The target was a bacterial DUF4286 domain-containing protein.

Target sequence: MTAYLIVKSDTSNVNKKEFDDWYQTEHLIEAQEAFRSFSTKRGWIKDTKFHVAIYKFKNISDAEKAISSKNLEILIQKFDLKWDYKVKRTRELLDLAQEI

Starting nanobody, numbered sequentially along the chain: EVQLVESGGGLVQPGGSLRLSCAASGFTLSSYYMSWVRQAPGKGLEWIGRISNSGFIFYNPSLKSLVTISRDNSKNTLYLQMNSLRAEDTATYYCARKDEEVSGRGYVIEELGYYWGQGTTVTVSS

Structure prediction before any mutation:
């Protein structure tokens, strides 16, 4: 069943516009390639400083491989250095149960 | 009370070697991802490397020939060995503990930030 990696970033302590531009021009593509996700989306939770990136996988096994990978570790280190360790994230796997 | 205390900094000549220590108290060091990070005067932070709770070590590729990270669990202490030091390695060196809340068999991870030591200063000068 289709699975998703959902990454939420709290941008309260950084410049939101700068974060948005960086994600758009550099990070989302790098992350998609690193995770080998075949469909990737991002956006903002309405009226908040929470950014959400959503990475689609064919199944939960592929998503599990992505979150345990060396590529994720490298992305985390680059991210943290870019934002001076000021942006906290939540990462969750969603194993899709239903689509109507 | 959680504490991280770096030591071993000082003045060293170019080409020299230095071992930094990060003594941890108030928690078990091997239960956390631990990092060495440095900041040269007037510069941003530069990640040096990280040791995972399982002991697996990742280095910044640009520094990996210069440094070795190790951990002594019996002393609850993290080490950074630096060799062939250059003037550009002059910086304040910090150890940092990554704080996370983990649930769902590791599938739900919430980052809470980092706990930083006070740092130890290394000056590489003739």
């Amino acid at each position: 069943m289709t699975a998703y990696l959902i990454v939420k970033s709290d941008t309260s302590n950084v410049n939101k516009k700068e974060f948005d531009d960086w994600y758009q021009t550099e990070h989302l593509i790098e992350a998609q390639e690193a995770f080998r996700s075949f469909s990737t989306k991002r956006g903002w939770i309405k009226d908040t400083k929470f950014h959400v990136a959503i990475y689609k996988f064919k199944n939960i096994s592929d998503a599990e491989k992505a979150i345990s990978s060396k590529n994720l570790e490298i992305l985390i280190q680059k991210f943290d250095l870019k934002w001076d360790y000021k942006v906290k994230r939540t990462r969750e796997l969603l194993d899709l149960a239903q689509e109507i | 009370e959680v504490q991280l205390v770096e030591s071993g900094g000082g003045l060293v000549q170019p080409g020299g070697s230095l071992r930094l220590s990060c003594a941890a108290s108030g928690f078990t060091l091997s239960s956390y991802y631990m990092s060495w990070v440095r900041q040269a005067p007037g510069k941003g932070l530069e990640w040096i490397g990280r040791i995972s709770n399982s002991g697996f070590i990742f280095y910044n590729p640009s520094l990996k020939s210069l440094v070795t990270i190790s951990r002594d669990n019996s002393k609850n202490t993290l080490y950074l060995q630096m060799n062939s030091l250059r003037a550009e390695d002059t910086a304040t060196y910090y150890c940092a503990r990554k704080d996370e809340e983990v649930s769902g068999r590791g599938y739900v991870i919430e980052e809470l930030g980092y706990y930083w030591g006070q740092g130890t200063t290394v000056t590489v000068s003739s």

All complexes described here were modelled, and every outcome is a prediction drawn from those models, not a measurement.

The R50M/Y107V variant ranked far lower than the starting design. The binder's Arg50, in CDR2, had formed a salt bridge with the target's Glu73. Its Tyr107, in CDR3, had lain against target residues Glu64, Ile67 and Leu93, hydrogen bonding to Glu64 and pairing backbones with Leu93. The variant could not be placed reliably on the target. Methionine lacks the charge and valine lacks the ring and hydroxyl, so either swap could have been responsible.

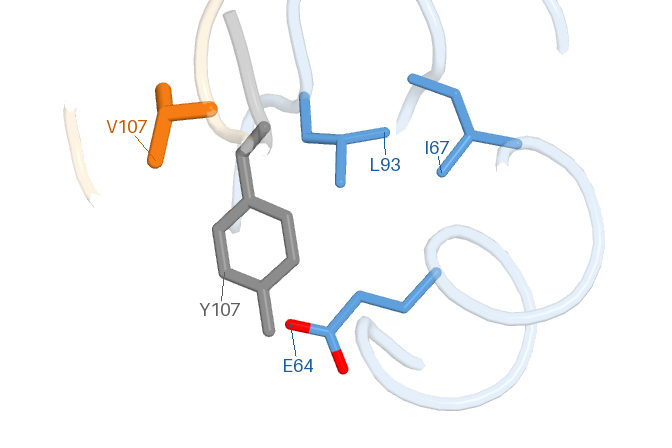
The Y107V swap, with the old side chain in gray, the new one in orange, and target residues Glu64, Ile67 and Leu93 in blue. Here and below, any dashes link polar atoms that lie close in one sampled model; only those that persist from model to model count as bonds in the text.

E111Q, in CDR3, was predicted to be very harmful. The binder's Glu111 had rested against Lys88 and Arg89 on a target strand, pairing its backbone with Arg89 and forming salt bridges with Arg89 and Arg91. Glutamine keeps nearly the same shape without the charge, and it gave no dependable complex. The negative charge therefore seemed important, even with the target's acidic Asp80 close by.

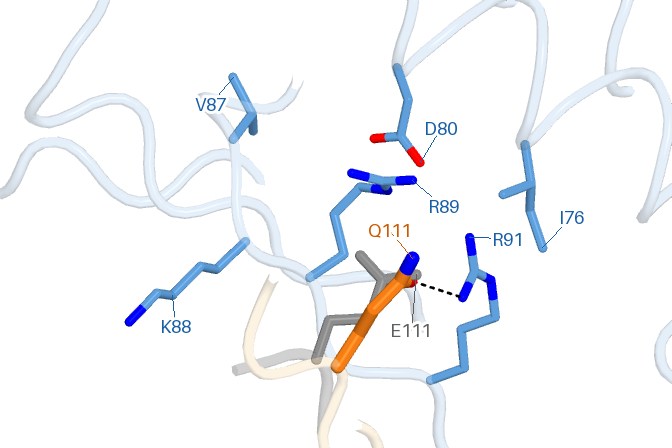
The E111Q swap among target residues Ile76, Asp80, Val87, Lys88, Arg89 and Arg91.

Y114R also ranked far below the starting design. Late in CDR3, the binder's Tyr114 had hydrogen bonded to the target's Asp80 and leaned on its Tyr85. An arginine could in principle pair with that aspartate, but no convincing arrangement emerged. The aromatic ring may have suited this spot better than a flexible, charged chain.

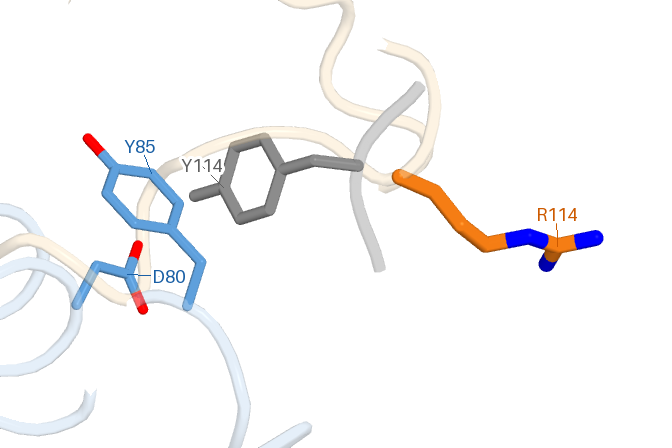
The Y114R variant laid onto the earlier design's pose, beside target residues Asp80 and Tyr85.

With E111K, the design again ranked far lower. This swap put a positive charge where the binder's glutamate had paired with the target's Arg89 and Arg91, and the nanobody's position became uncertain. Repulsion was plausible, although the neutral glutamine had already suggested that losing the acid was enough.

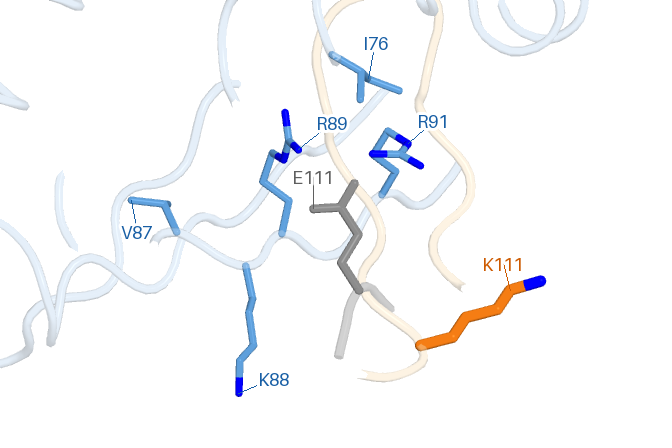
The E111K variant overlaid on the earlier pose, near target residues including Lys88, Arg89 and Arg91.

The double swap V108G/I109G was predicted to be strongly harmful. In the binder's CDR3, Val108 had sat against the target's Glu92, while Ile109 had paired backbones with the target's Arg91. Glycine can still make backbone hydrogen bonds, yet no trustworthy complex was found. Valine and isoleucine are β-branched and favor an extended chain, so adjacent glycines may have left this stretch too flexible to lie along the target strand.

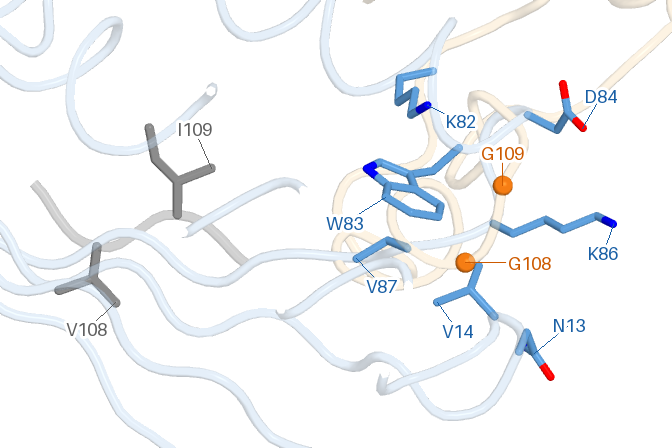
The V108G/I109G variant laid onto the earlier pose, with target residues including Asn13, Val14, Trp83 and Val87.

V108R alone ranked far lower than the starting design. Trading the binder valine's contact with the target's Glu92 for an opposite charge might look attractive, but the variant had no well-defined placement in which to form a salt bridge. The compact shape of valine was perhaps worth more here than charge complementarity.

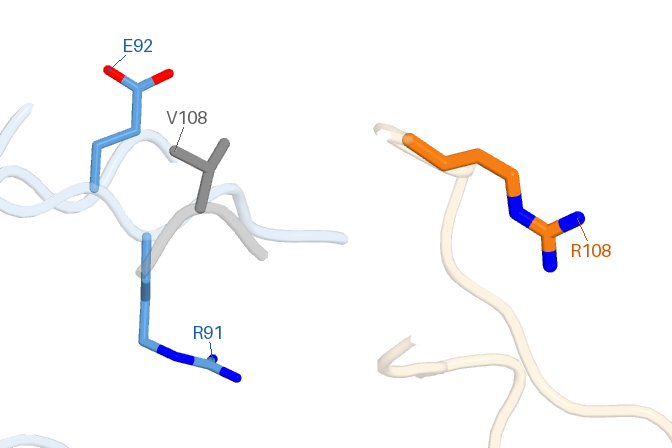
The V108R variant superimposed on the earlier pose, next to target residues Arg91 and Glu92.

I109D/E111Q was likewise predicted to be very harmful. It removed the binder acid that had paired with the target's Arg89 and Arg91, and added one at position 109, whose backbone had bonded to Arg91. The resulting model was too uncertain to read contacts from. Since E111Q had been damaging alone, this showed only that the nearby aspartate did not rescue it.

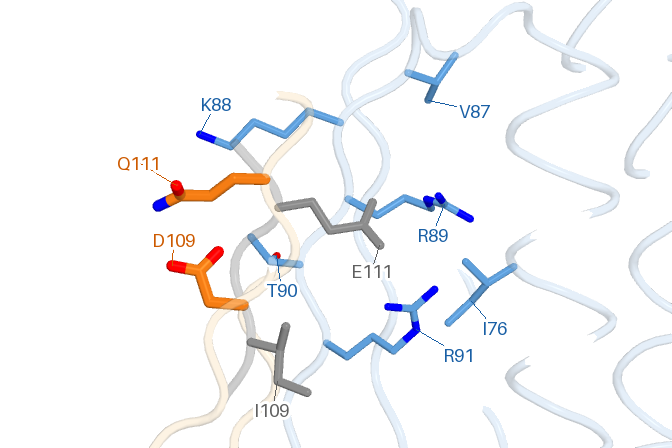
The I109D/E111Q swaps with target residues Ile76 and Val87 through Arg91.

The V108Q/E111Y variant ranked far lower as well. It gave up both the binder valine beside the target's Glu92 and the glutamate facing the target's arginines, and it settled into no clear binding mode. Loss of the charge at position 111 could have sufficed, leaving the effect of Gln108 unknown.

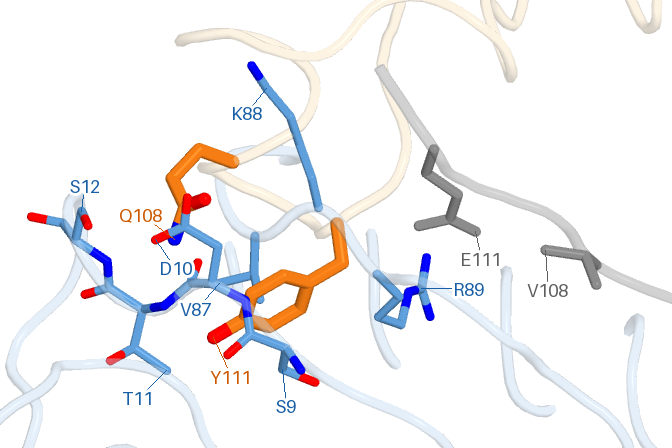
The V108Q/E111Y variant laid onto the earlier pose, with target residues Ser9 through Ser12 and Val87 through Arg89.

F58D, in CDR2, was predicted to be harmful, though less severely than the preceding swaps. The binder's Phe58 had pressed against Glu73 on a target helix. Asp58 instead formed a salt bridge with the target's Lys70 and a hydrogen bond to its Gln77. These polar contacts apparently did not make up for the ring, perhaps because a charged group pays to shed water, whereas a phenyl group gains from being buried.

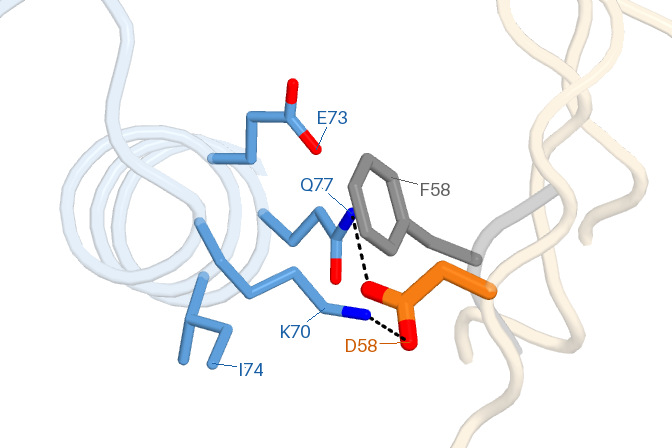
The F58D swap facing target residues Lys70, Glu73, Ile74 and Gln77.

I109P/G113P ranked far below the starting design. In CDR3, the binder's Ile109 had shared a backbone hydrogen bond with the target's Arg91, while Gly113 had only grazed the target's Lys88. The variant yielded no reliable complex. Proline lacks an amide hydrogen and restricts the backbone, so it could have disrupted strand pairing at 109, the loop's shape at 113, or both.

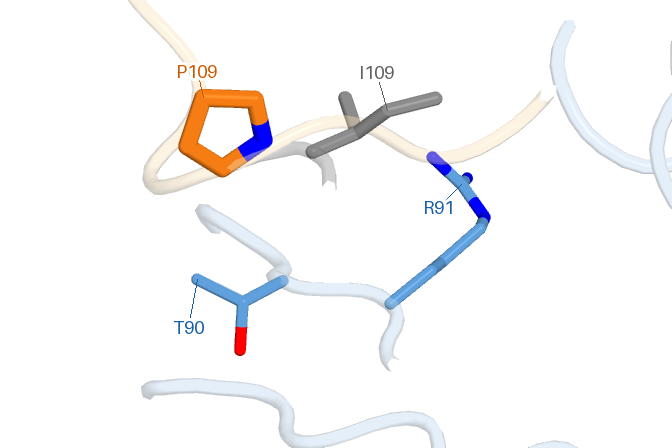
The I109P swap beside target residues Thr90 and Arg91.

For Y107T/E110L, the predicted effect was again very harmful. Threonine is much shorter than the binder tyrosine that had reached the target's Glu64, Ile67 and Leu93. The binder's Glu110, also in CDR3, had made only glancing contact with the target's Arg89 and Thr90, though its charge may have suited that basic neighborhood. No dependable placement emerged, and the effects of the swaps could not be separated.

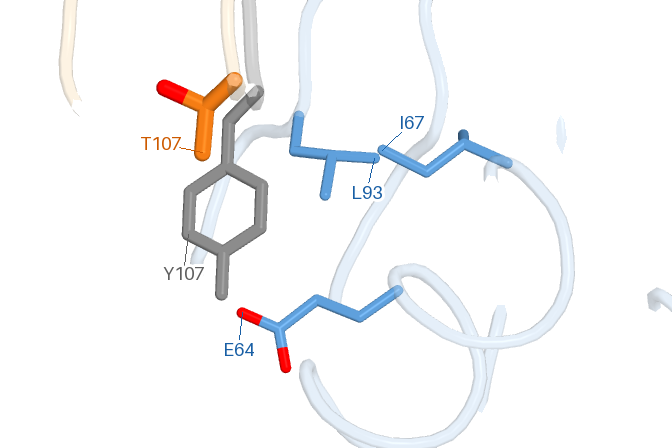
The Y107T swap with target residues Glu64, Ile67 and Leu93.

I109E ranked far lower, leaving the starting design as the best design so far. The binder's Ile109 had engaged the target's Arg91 through its backbone, which glutamate could also do, yet the variant's position on the target was unresolved. The contacts did not explain this. Isoleucine may have helped hold the loop in shape, a role that an acid near the arginine could not replace.

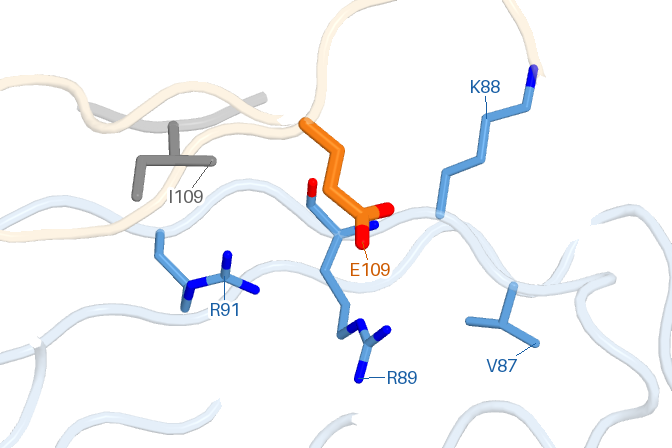
The I109E variant overlaid on the earlier pose, with target residues Val87, Lys88, Arg89 and Arg91.

S52T/F56L ranked far higher and became the best design so far. Neither Ser52 nor Phe56, both in the binder's CDR2, had kept a consistent hold on the target. Thr52 now nestled against the target's Glu73 and hydrogen bonded to it, while Leu56 lay against the target's Lys70. Elsewhere, the binder's Tyr33 gained contact with target residues Glu73 and Ile76, its Arg50 met the target's Tyr85, and its Phe58 lost contact with Glu73. Threonine's extra methyl may have oriented the hydroxyl while adding surface, and leucine may have fitted the lysine's aliphatic stem better than a rigid ring. Neither swap was tested alone, and they were carried forward together.

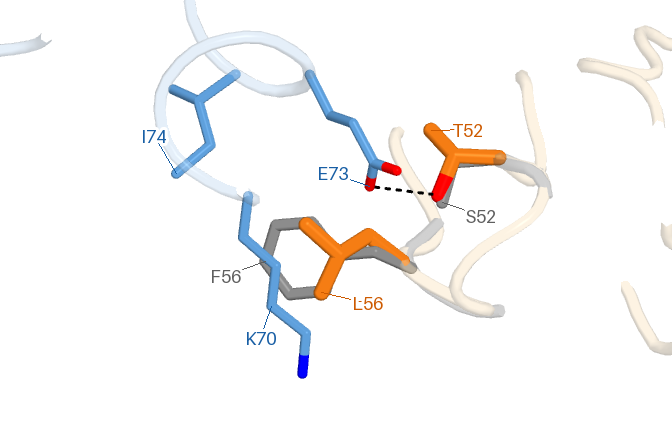
The S52T/F56L swaps, with the old binder laid onto the new pose beside target residues Lys70, Glu73 and Ile74.

Against this new best, T52S/Y107R was predicted to be very harmful. Returning binder position 52 to serine removed its hydrogen bond and close fit with the target's Glu73, and the binder's Tyr33 lost touch with that residue too. Arg107 kept the backbone pairing and contact with the target's Leu93, but replaced tyrosine's hydrogen bond and packing at the target's Glu64 with a salt bridge. The losses around Glu73 were consistent with a useful role for Thr52, although removing the ring at 107 could also have contributed.

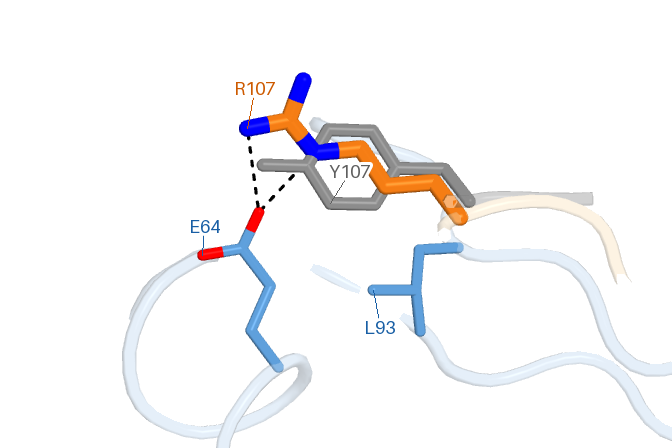
The Y107R swap next to target residues Glu64 and Leu93.

R50K/I109L ranked far lower than the best design so far. In that design, the binder's Arg50 formed its salt bridge with the target's Asp80, hydrogen bonded to Gln77 and lay along Gln77 and Tyr85. The binder's Ile109 still paired backbones with the target's Arg91. Both swaps were conservative, yet the complex could no longer be modelled with any certainty. Lysine lacks arginine's flat, hydrogen-bonding guanidinium group and leucine lacks isoleucine's β-branch, and either difference might have mattered.

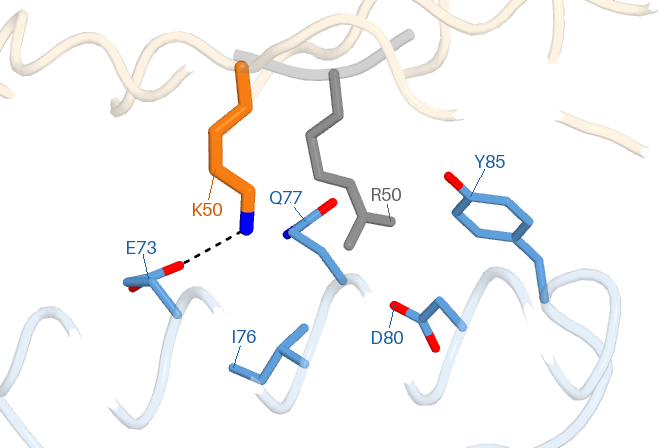
The R50K swap among target residues Glu73, Ile76, Gln77, Asp80 and Tyr85.

Y33H/T52Y was predicted to be strongly harmful. In CDR1, the binder's Tyr33 had covered the target's Glu73 and Ile76, whereas His33 made no lasting contact. Tyr52 still touched and hydrogen bonded to Glu73, as threonine had. Farther away, the binder's Arg50 lost its bonds to the target's Gln77 and Asp80. In the binder framework, Trp47 shifted from the target's Tyr85 to its Gln77 and Leu81, and Leu45 met Tyr85, much as in the starting design. A smaller ring at 33, a bulkier residue at 52, or both may have undone the improved seating.

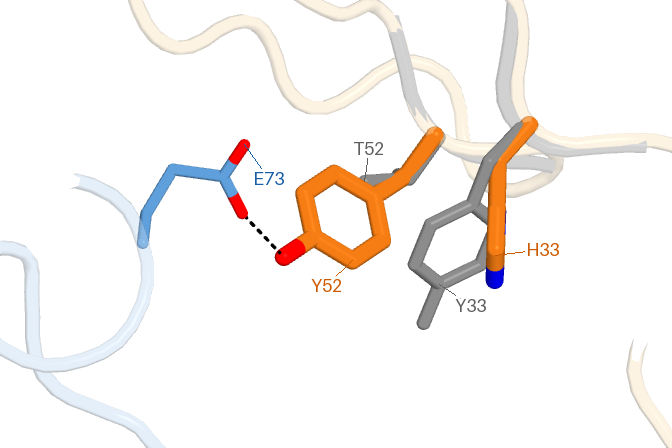
The Y33H/T52Y swaps, with the old binder laid onto the new pose near the target's Glu73.

E101R was predicted to be helpful, ranking higher than the best design so far, and it was kept. Neither glutamate nor arginine at this binder CDR3 position made persistent contact with the target, so the contacts did not explain the gain. An effect on loop shape or overall charge was possible but unproven.

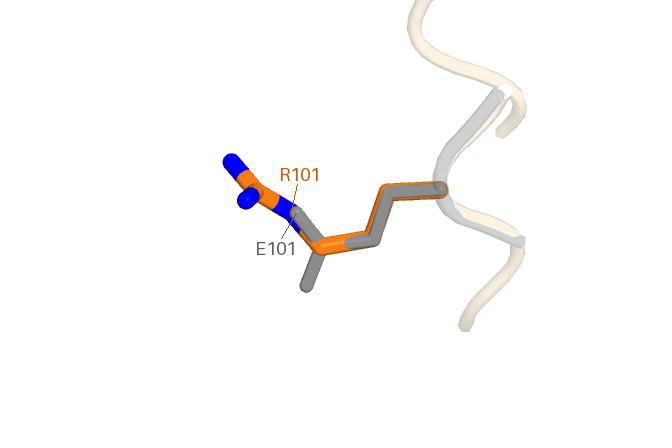
The E101R swap, with no target residue close enough to be drawn.

The best design overall was S52T/F56L/E101R, which ranked far higher than the starting nanobody and had a confidently predicted interface.

Final sequence: EVQLVESGGGLVQPGGSLRLSCAASGFTLSSYYMSWVRQAPGKGLEWIGRITNSGLIFYNPSLKSLVTISRDNSKNTLYLQMNSLRAEDTATYYCARKDERVSGRGYVIEELGYYWGQGTTVTVSS

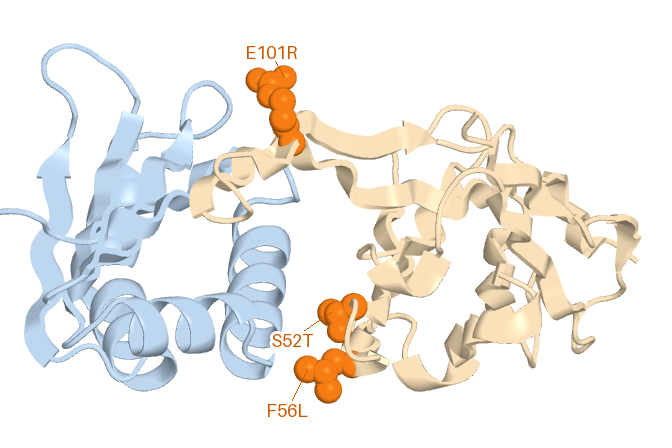
The whole final complex, with the target in pale blue, the binder in pale orange and the S52T/F56L/E101R side chains as orange spheres.

The predictions favored a binder whose CDR3 ran along the target strand from Lys88 to Leu93, with binder residues Tyr107, Ile109 and Glu111 pairing backbones with Leu93, Arg91 and Arg89, respectively. Single swaps supported an acid at 111, facing the target's arginines, and the β-branched hydrophobic residues Val108 and Ile109. The binder's Glu100 also paired with the target's Arg91 but was never varied. Tyrosine appeared to suit position 107, although it was only ever replaced alongside another swap.

Along the target helix from Lys70 to Asp80, the favored binder offered the small hydroxyl residues Thr52 and Ser54 to Glu73, an aliphatic Leu56 to Lys70, and Arg50 to Gln77 and Asp80. Binder aromatics completed that face, with Tyr33 on the target's Glu73 and Ile76, Phe58 on its Ile74 and Gln77, and Trp47 on its nearby Tyr85. Away from any steady contact, arginine was preferred to glutamate at binder position 101.

The predictions argued against neutralizing or reversing the binder's Glu111, putting glycine or proline into its strand-pairing stretch, and trading hydrophobic or aromatic side chains for charges merely because an opposite charge lay nearby on the target. F58D, V108R, I109E and Y114R each made that trade, and each ranked lower.